# Designing a minibinder against a lipocalin-like protein

The target is a lipocalin-like domain-containing protein from environmental samples, or possibly one domain of it: MVGQWIQTWSTNDYEIGKDEWKPTPEKAKYSYIFRADGNWEVTVEVEGIGSSRSSGTYQFDGKKLTIVNGGTVGIKGTFEVEPLWDNDNELLEIKLKGIDSKIGYIFLKL

The starting design is a minibinder of 78 residues: MASFLKRIFRRFFSSRRERRIEKLYEKLVKILGDKFQEYLKEGPGNPNARQRYMKRYMRLLKRIFKWFRRRMREARRR

The predicted pose of the binder on its target:
């Protein structure tokens, strides 16, 4: 989990496909950093509007990602992590599926 | 000739999903390029540090291109 990730796609309902997975808007960038010390941050930049940042703590056990978000932007709650692409035990692209919600995200590691 | 026609046909019939992946690829390349330019302006002037960063930047570009090819293949199967 440690590293920098870019949000590439999201959906409000990952189970049924009723909400199509949509790319992050062209003018927006959601950049996440997960640190080995259990801290994380997100920077959301929207062209022509500005930027916003949130941070908090996380726990990851290899299957479940738990996010405590201390701010107003970015992900929060608990997610099942589905690897979409890996290389020798390094996760490179993941799908986050909310456990207590139907919200989904796809992250690509930089 | 068959390869040429295939490329032209693909351009005319690219799906919405393919175009979204292409735009995302362009965005990711720009993100890496902007980070690289920022490093050149404010990073250390040490030649060895610059060489290590250049290698990392090239590695990330190759990884993003590999991701792009995988995603495009998936989109084209549908």
């Amino acid at each position: 989990m440690v590293g920098q990730w870019i949000q590439t796609w999201s959906t409000n309902d990952y189970e049924i496909g009723k909400d199509e997975w949509k790319p992050t808007p062209e003018k927006a960038k959601y950049s996440y950093i997960f640190r080995a010390d259990g801290n994380w941050e997100v920077t959301v930049e929207v062209e022509g509007i500005g930027s916003s940042r949130s941070s908090g703590t996380y726990q990851f056990d290899g299957k479940k990602l738990t996010i405590v978000n201390g701010g107003t932007v970015g992900i929060k709650g608990t997610f099942e992590v589905e690897p979409l692409w890996d290389n020798d035990n390094e996760l490179l692209e993941i799908k986050l599926k909310g456990i207590d919600s139907k919200i989904g995200y796809i992250f690509l590691k930089l | 000739m068959a390869s040429f026609l295939k490329r032209i046909f693909r351009r005319f019939f690219s799906s919405r999903r393919e175009r979204r992946i292409e735009k995302l690829y362009e965005k990711l390349v720009k993100i890496l390029g902007d980070k690289f330019q920022e490093y050149l302006k404010e990073g250390p002037g040490n030649p060895n540090a610059r060489q290590r960063y250049m290698k990392r930047y090239m590695r990330l570009l190759k990884r993003i291109f590999k991701w792009f090819r995988r995603r495009m293949r998936e989109a084209r199967r549908r």

The site consists mostly of target strands and their neighboring loops. It offers hydrophobic surfaces such as Ile6, Trp9, Trp85, Leu108 and Leu110, along with the acidic Glu20, Glu26, Glu90 and Glu93. The binder's helix 2 mainly meets the early part of the target's sequence, while helix 3 meets the later part.

Every binding outcome here is a prediction, drawn from computed models of the binder and target together. Each variant is made from, and compared with, the best design so far, called the incumbent.

## The two contact helices

What does K27P+L60A do to the starting design? The pair is predicted to be very harmful. Binder Lys27, in helix 2, normally hydrogen-bonds to the backbone of target Pro25 and Ala28, while Leu60, in helix 3, rests on target Leu110. The variant has no reliable placement on the target. Proline may distort the helix and alanine offers less packing surface, but their effects cannot be separated.

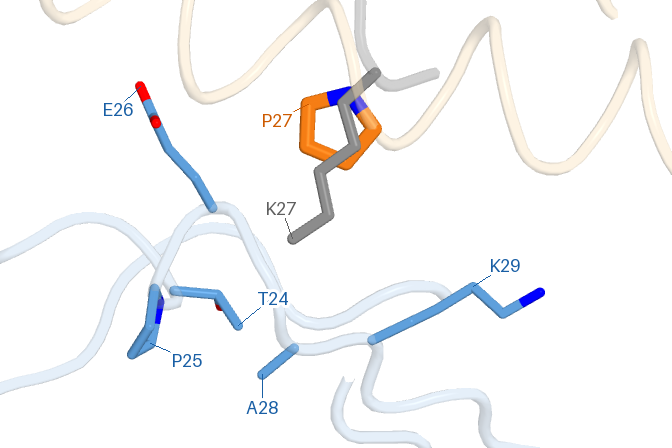
K27P is overlaid on the earlier pose, with the old side chain gray, the new one orange, and target residues including Pro25 and Ala28 blue. In every panel, a dashed line is a polar contact in that particular model; the text goes by what most predictions agree on, which may be fewer bonds.

How does K23V+L32Y, entirely within helix 2, fare? It too is predicted to do great harm, leaving the binding mode uncertain. Valine cannot keep the salt bridge from binder Lys23 to target Glu26. Binder Leu32 has no consistent target contact, so any cost of the larger tyrosine might arise within the binder's own fold.

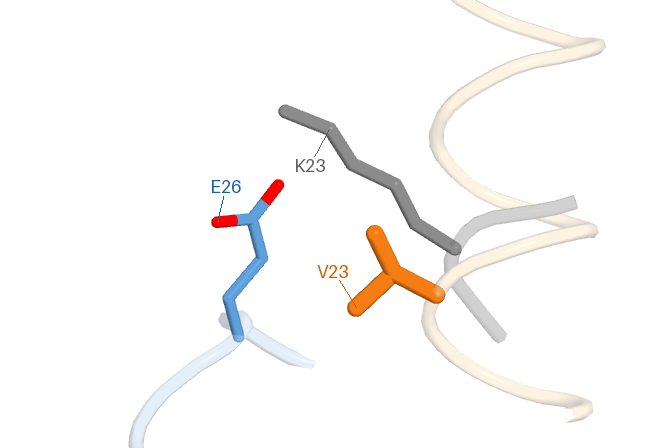
The K23V mutation is shown beside target Glu26.

What happens when R16Q+R20L removes two arginines from helix 2? The change is predicted to be harmless but no real gain, so the incumbent stays. Both salt bridges to target Glu20 disappear, as does binder Arg63's hydrogen bond to the backbone of target Leu110. The new Leu20 still lies against target Trp9 and Pro23. Pairing with Glu20 therefore seems dispensable, perhaps because water competes well for a charge on a loop.

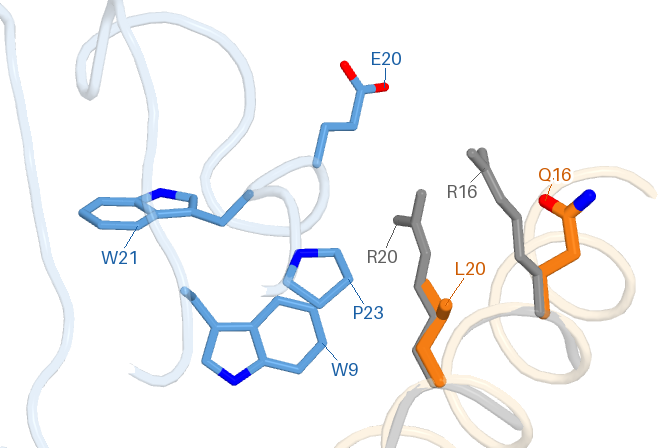
R16Q+R20L appears with target Trp9, Glu20, Trp21 and Pro23.

Where does I21A+R71L, one mutation in each contact helix, leave the design? The prediction is a strongly harmful effect, with no dependable complex. Binder Ile21 only grazes target Trp9, whereas Arg71 forms a salt bridge with target Glu93 that leucine cannot make. That lost charge is a plausible cause, though the smaller alanine may contribute.

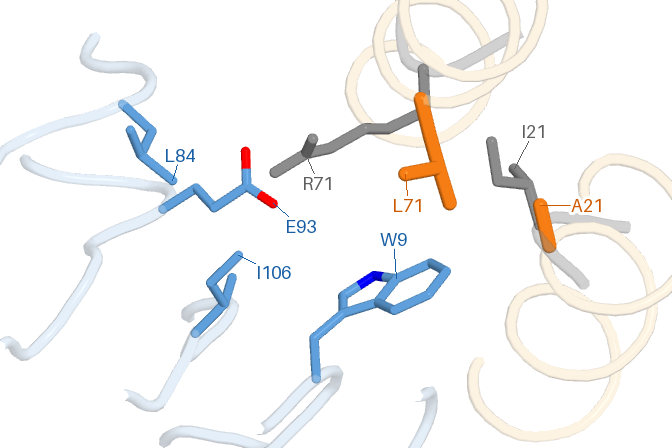
I21A+R71L is seen among target Trp9, Leu84, Glu93 and Ile106.

## Around target Trp85 and Ile6

How does helix 3 respond to R63F+K66R? This variant is predicted to be severely harmful. Binder Arg63 does several jobs: it lies against target Trp85 and Leu92, pairs with Glu90, and hydrogen-bonds to the Leu110 backbone. Binder Lys66 also leans on Trp85. No clear pose emerges, possibly because phenylalanine can supply packing but neither polar interaction.

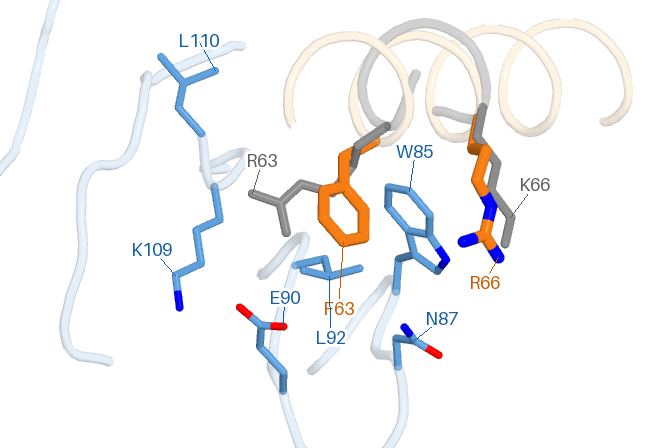
R63F+K66R is laid onto the earlier pose near target Trp85, Glu90, Leu92 and Leu110.

What comes of R19K+I31V in helix 2? These conservative mutations are predicted to be harmful. Binder position 19 makes no lasting target contact with either side chain, and Val31 touches target Lys29 as Ile31 does. Elsewhere, however, binder Arg63 loses its salt bridge to target Glu90. A shorter side chain might shift how the binder sits, but the local contacts do not explain the result.

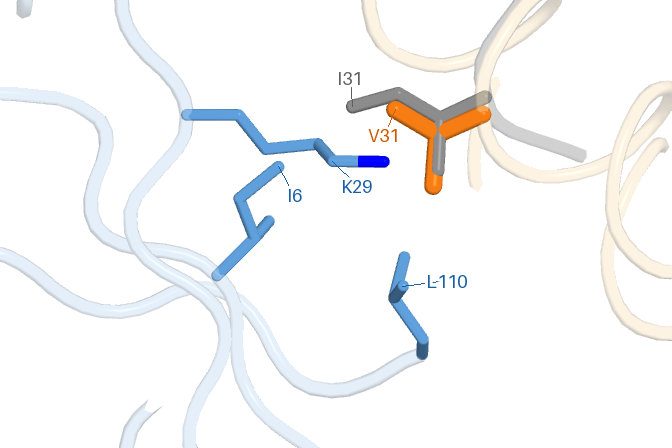
I31V is drawn with target Ile6, Lys29 and Leu110.

What if L24Y+L28V enlarges one helix 2 side chain and shrinks another? The exchange is predicted to be highly harmful, and the binder's placement becomes uncertain. In the incumbent, Leu24 sits on target Thr8, and Leu28 on target Ile6 and Leu108. Tyrosine may fit poorly, while valine has less reach than leucine and is less favorable in a helix.

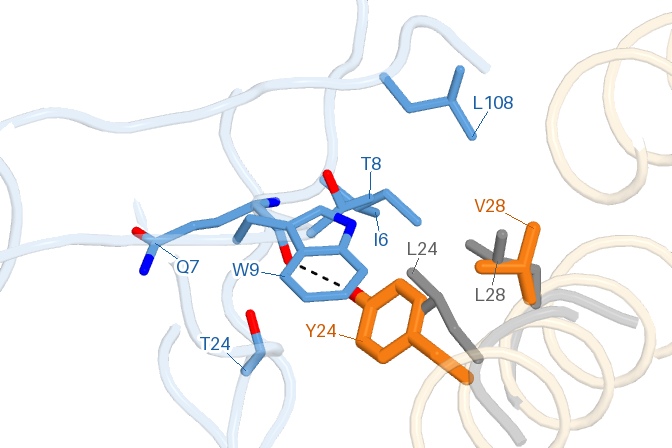
L24Y+L28V is shown against target Ile6, Thr8, Trp9 and Leu108.

What is the effect of R63M+K66L? Substantial harm is predicted, with no trustworthy pose. Methionine and leucine could in principle cover target Trp85, but neither can pair with target Glu90. Together with the phenylalanine variant, this suggests that hydrophobic bulk is insufficient at binder position 63, although Lys66 changes in both cases.

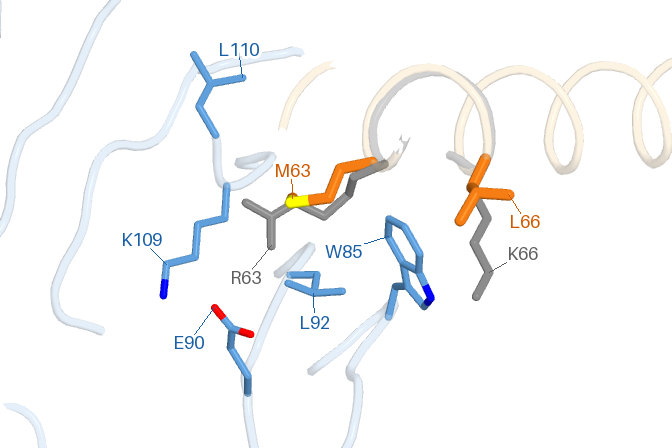
R63M+K66L is superimposed on the earlier pose beside target Trp85, Glu90 and Leu92.

## The middle of helix 2 and the end of helix 3

How do the two rings of L24F+K27H perform? They are predicted to be very harmful, and their contacts cannot be assigned with confidence. Phenylalanine may be too bulky where binder Leu24 meets target Thr8. Histidine, shorter and stiffer than lysine, may fit poorly where binder Lys27 reaches toward target Pro25 and Ala28.

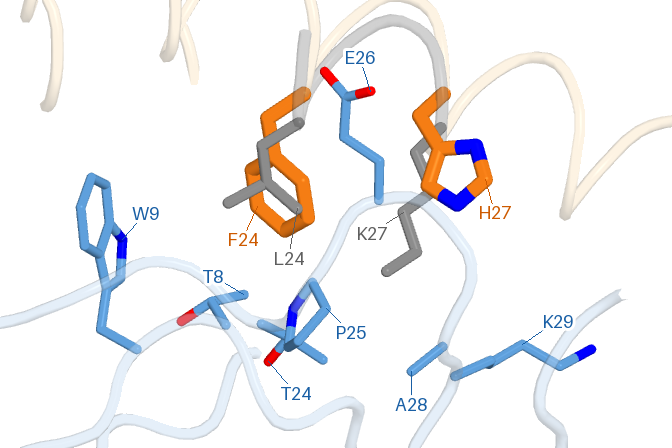
L24F+K27H is placed on the earlier pose with target Thr8, Trp9, Pro25 and Ala28.

What about the smaller side chains of L24A+R70Q? Again the predicted effect is strongly harmful, with no settled binding mode. Alanine removes most of the side chain that covers target Thr8. Binder Arg70 lies on target Trp85 and hydrogen-bonds to the backbone of target Leu84, a combination that the shorter glutamine may be unable to reproduce.

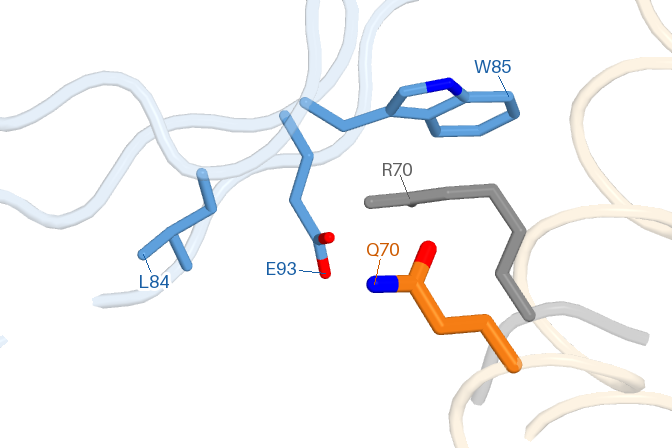
R70Q is pictured with target Leu84, Trp85 and Glu93.

Which way does L28V+R71D move the design? It is predicted to be markedly harmful. Valine shortens the binder's reach toward target Ile6 and Leu108, and aspartate puts a negative charge where Arg71 pairs with target Glu93. Repulsion is a reasonable inference, but there is no reliable complex in which to check it.

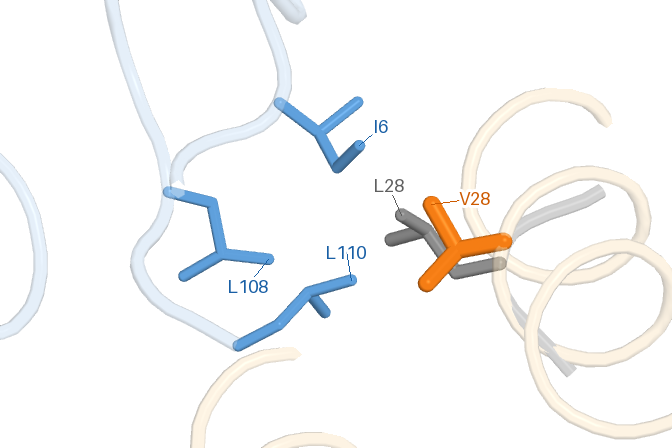
L28V is overlaid on the earlier pose next to target Ile6, Leu108 and Leu110.

How does K23R+R71V compare with the incumbent? The models predict a very harmful change and cannot place the binder convincingly. Arginine at binder position 23 keeps the charge that complements target Glu26, whereas valine at 71 gives up the charge facing target Glu93. Suspicion falls on the latter, since leucine and aspartate there also accompany large losses, though no variant isolates it.

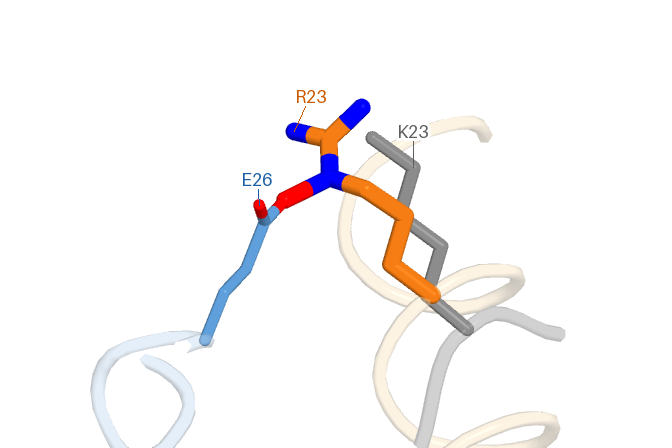
K23R is displayed alongside target Glu26.

What follows from L32N+R70V? This combination is predicted to be severely harmful, with the pose left unresolved. Valine has neither the length that binder Arg70 lays on target Trp85 nor a side-chain donor for the target's Leu84 backbone. A polar asparagine at binder position 32, where leucine has no steady target partner, could also weaken the fold.

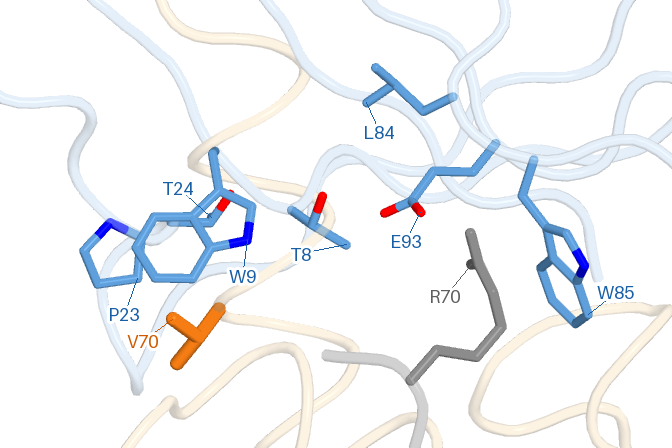
R70V is set onto the earlier pose, with target residues including Leu84, Trp85 and Glu93.

## Target Trp9 and the loop around Pro23

What does R20Q+L60I bring? It is predicted to be helpful, and the variant becomes the incumbent. Binder Gln20 gives up the salt bridge to target Glu20 but stays against Trp9 and Pro23, while Ile60 preserves the contact with target Leu110. Elsewhere, binder Leu24 now reaches target Pro23, and binder Arg63 gains a hydrogen bond to the backbone of target Lys109. The benefit may come from better seating of both helices, and neither mutation can claim it alone.

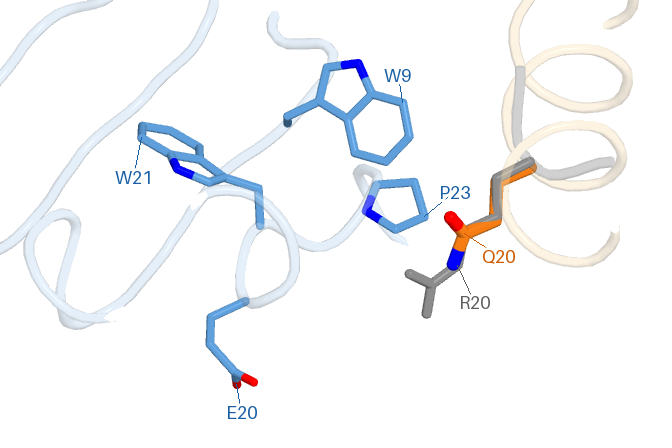
R20Q is shown among target Trp9, Glu20, Trp21 and Pro23.

With those mutations carried forward, what does R17M+L24G do? Great harm is predicted, and no credible pose remains. In the incumbent's helix 2, Arg17 touches target Trp9, and Leu24 spans target Thr8, Trp9 and Pro23. Glycine removes that bridging side chain and tends to loosen helices. Larger and smaller replacements alike now point to a preference for leucine's shape at position 24, though each comes with a second mutation.

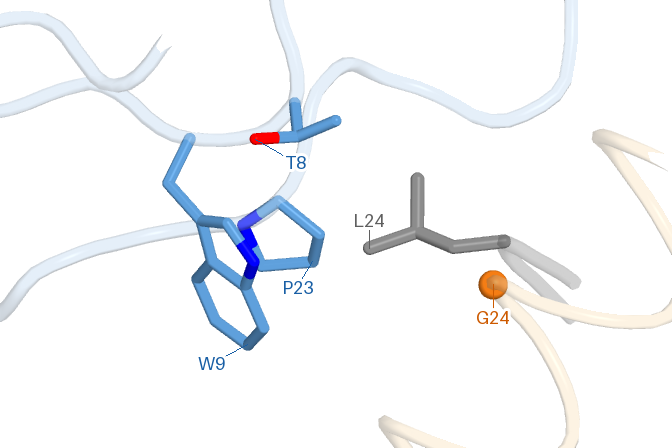
L24G appears beside target Thr8, Trp9 and Pro23.

How does K27S+R70M turn out? The variant is predicted to be highly harmful, with an uncertain placement. Serine may be too short to replace binder Lys27, which here touches target Lys29 as well as bonding to the Pro25 and Ala28 backbone. Methionine at binder position 70 might still cover target Trp85, but it lacks arginine's hydrogen-bond donors.

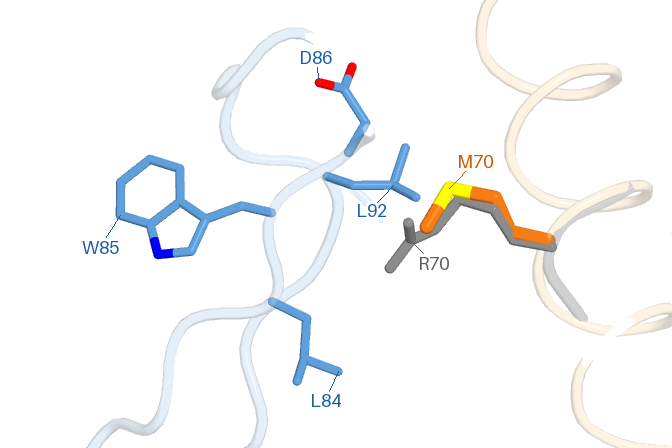
R70M is drawn near target Leu84, Trp85, Asp86 and Leu92.

What results from F9S+K27M, in helices 1 and 2? The pair is predicted to be helpful and is carried into a new incumbent. Binder position 9 has no persistent target contact before or after. Met27 trades lysine's backbone hydrogen bonds and Lys29 contact for packing against target Thr24, so those bonds appear unnecessary. Binder Asp34 gains a salt bridge to target Lys29, and binder Trp67 and Arg71 settle against target Trp9 as Gln20 leaves it. A long, flexible, neutral side chain may suit a spot so near the positive Lys29, but F9S could also contribute indirectly.

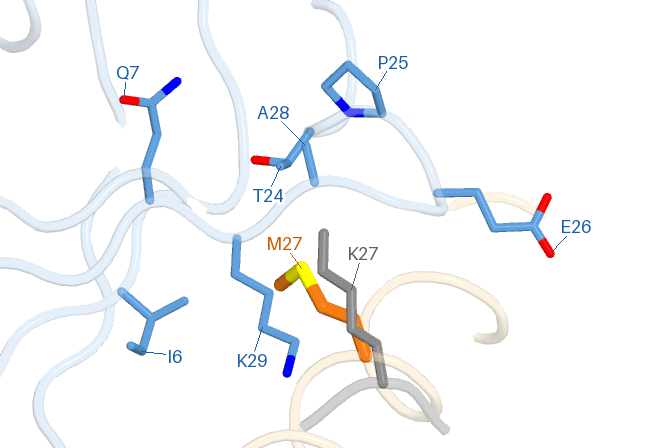
K27M is seen with target residues including Thr24, Pro25, Ala28 and Lys29.

## The whole interface

The best design overall carries F9S+R20Q+K27M+L60I and is predicted to be far better than the start, with a confidently modeled interface: MASFLKRISRRFFSSRRERQIEKLYEMLVKILGDKFQEYLKEGPGNPNARQRYMKRYMRILKRIFKWFRRRMREARRR

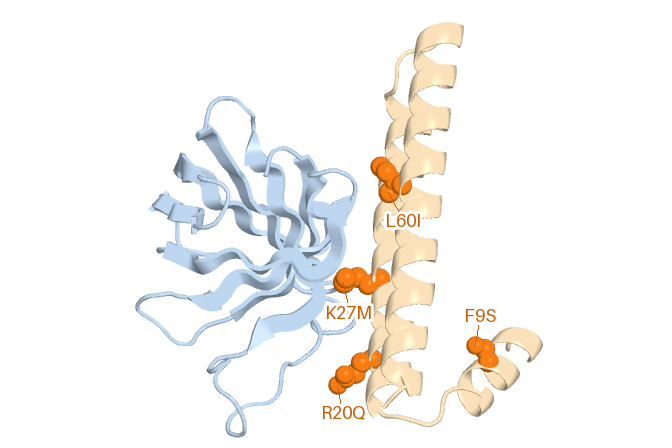
The final complex shows the target in pale blue and the binder in pale orange, with side chains that differ from the start as orange spheres.

On binder helix 2, the predictions favor medium-sized hydrophobic side chains: Ile21 on target Trp9, Leu24 across target Thr8, Trp9 and Pro23, Leu28 on target Ile6 and Leu108, and Ile31 on target Ile6 and Lys29. Toward the target's loop, the binder's neutral Gln20 and Met27 meet Pro23 and Thr24, and a salt bridge to target Glu20 appears optional. Binder Asp34 complements target Lys29, although binder Lys30 leaves a like charge nearby.

On helix 3, they favor side chains that combine packing with polar bonds. Binder Arg63 pairs with target Glu90 and bonds to the backbone of target Lys109 and Leu110. Binder Trp67, Arg70 and Arg71 all engage target Glu93 while lying against Trp9 or Trp85. Binder Lys66 adds cover on Trp85, and binder Ile60 and Ile64 give Leu110 hydrophobic partners.

Because the mutations all come in pairs, advice about single positions remains an inference. With that caution, the predictions favor keeping arginine at binder positions 63, 70 and 71 and lysine at 23 and 66. They argue against rings or tiny residues at 24, shortening 28 or 31, polar replacements at 32, and proline or glycine within helix 2.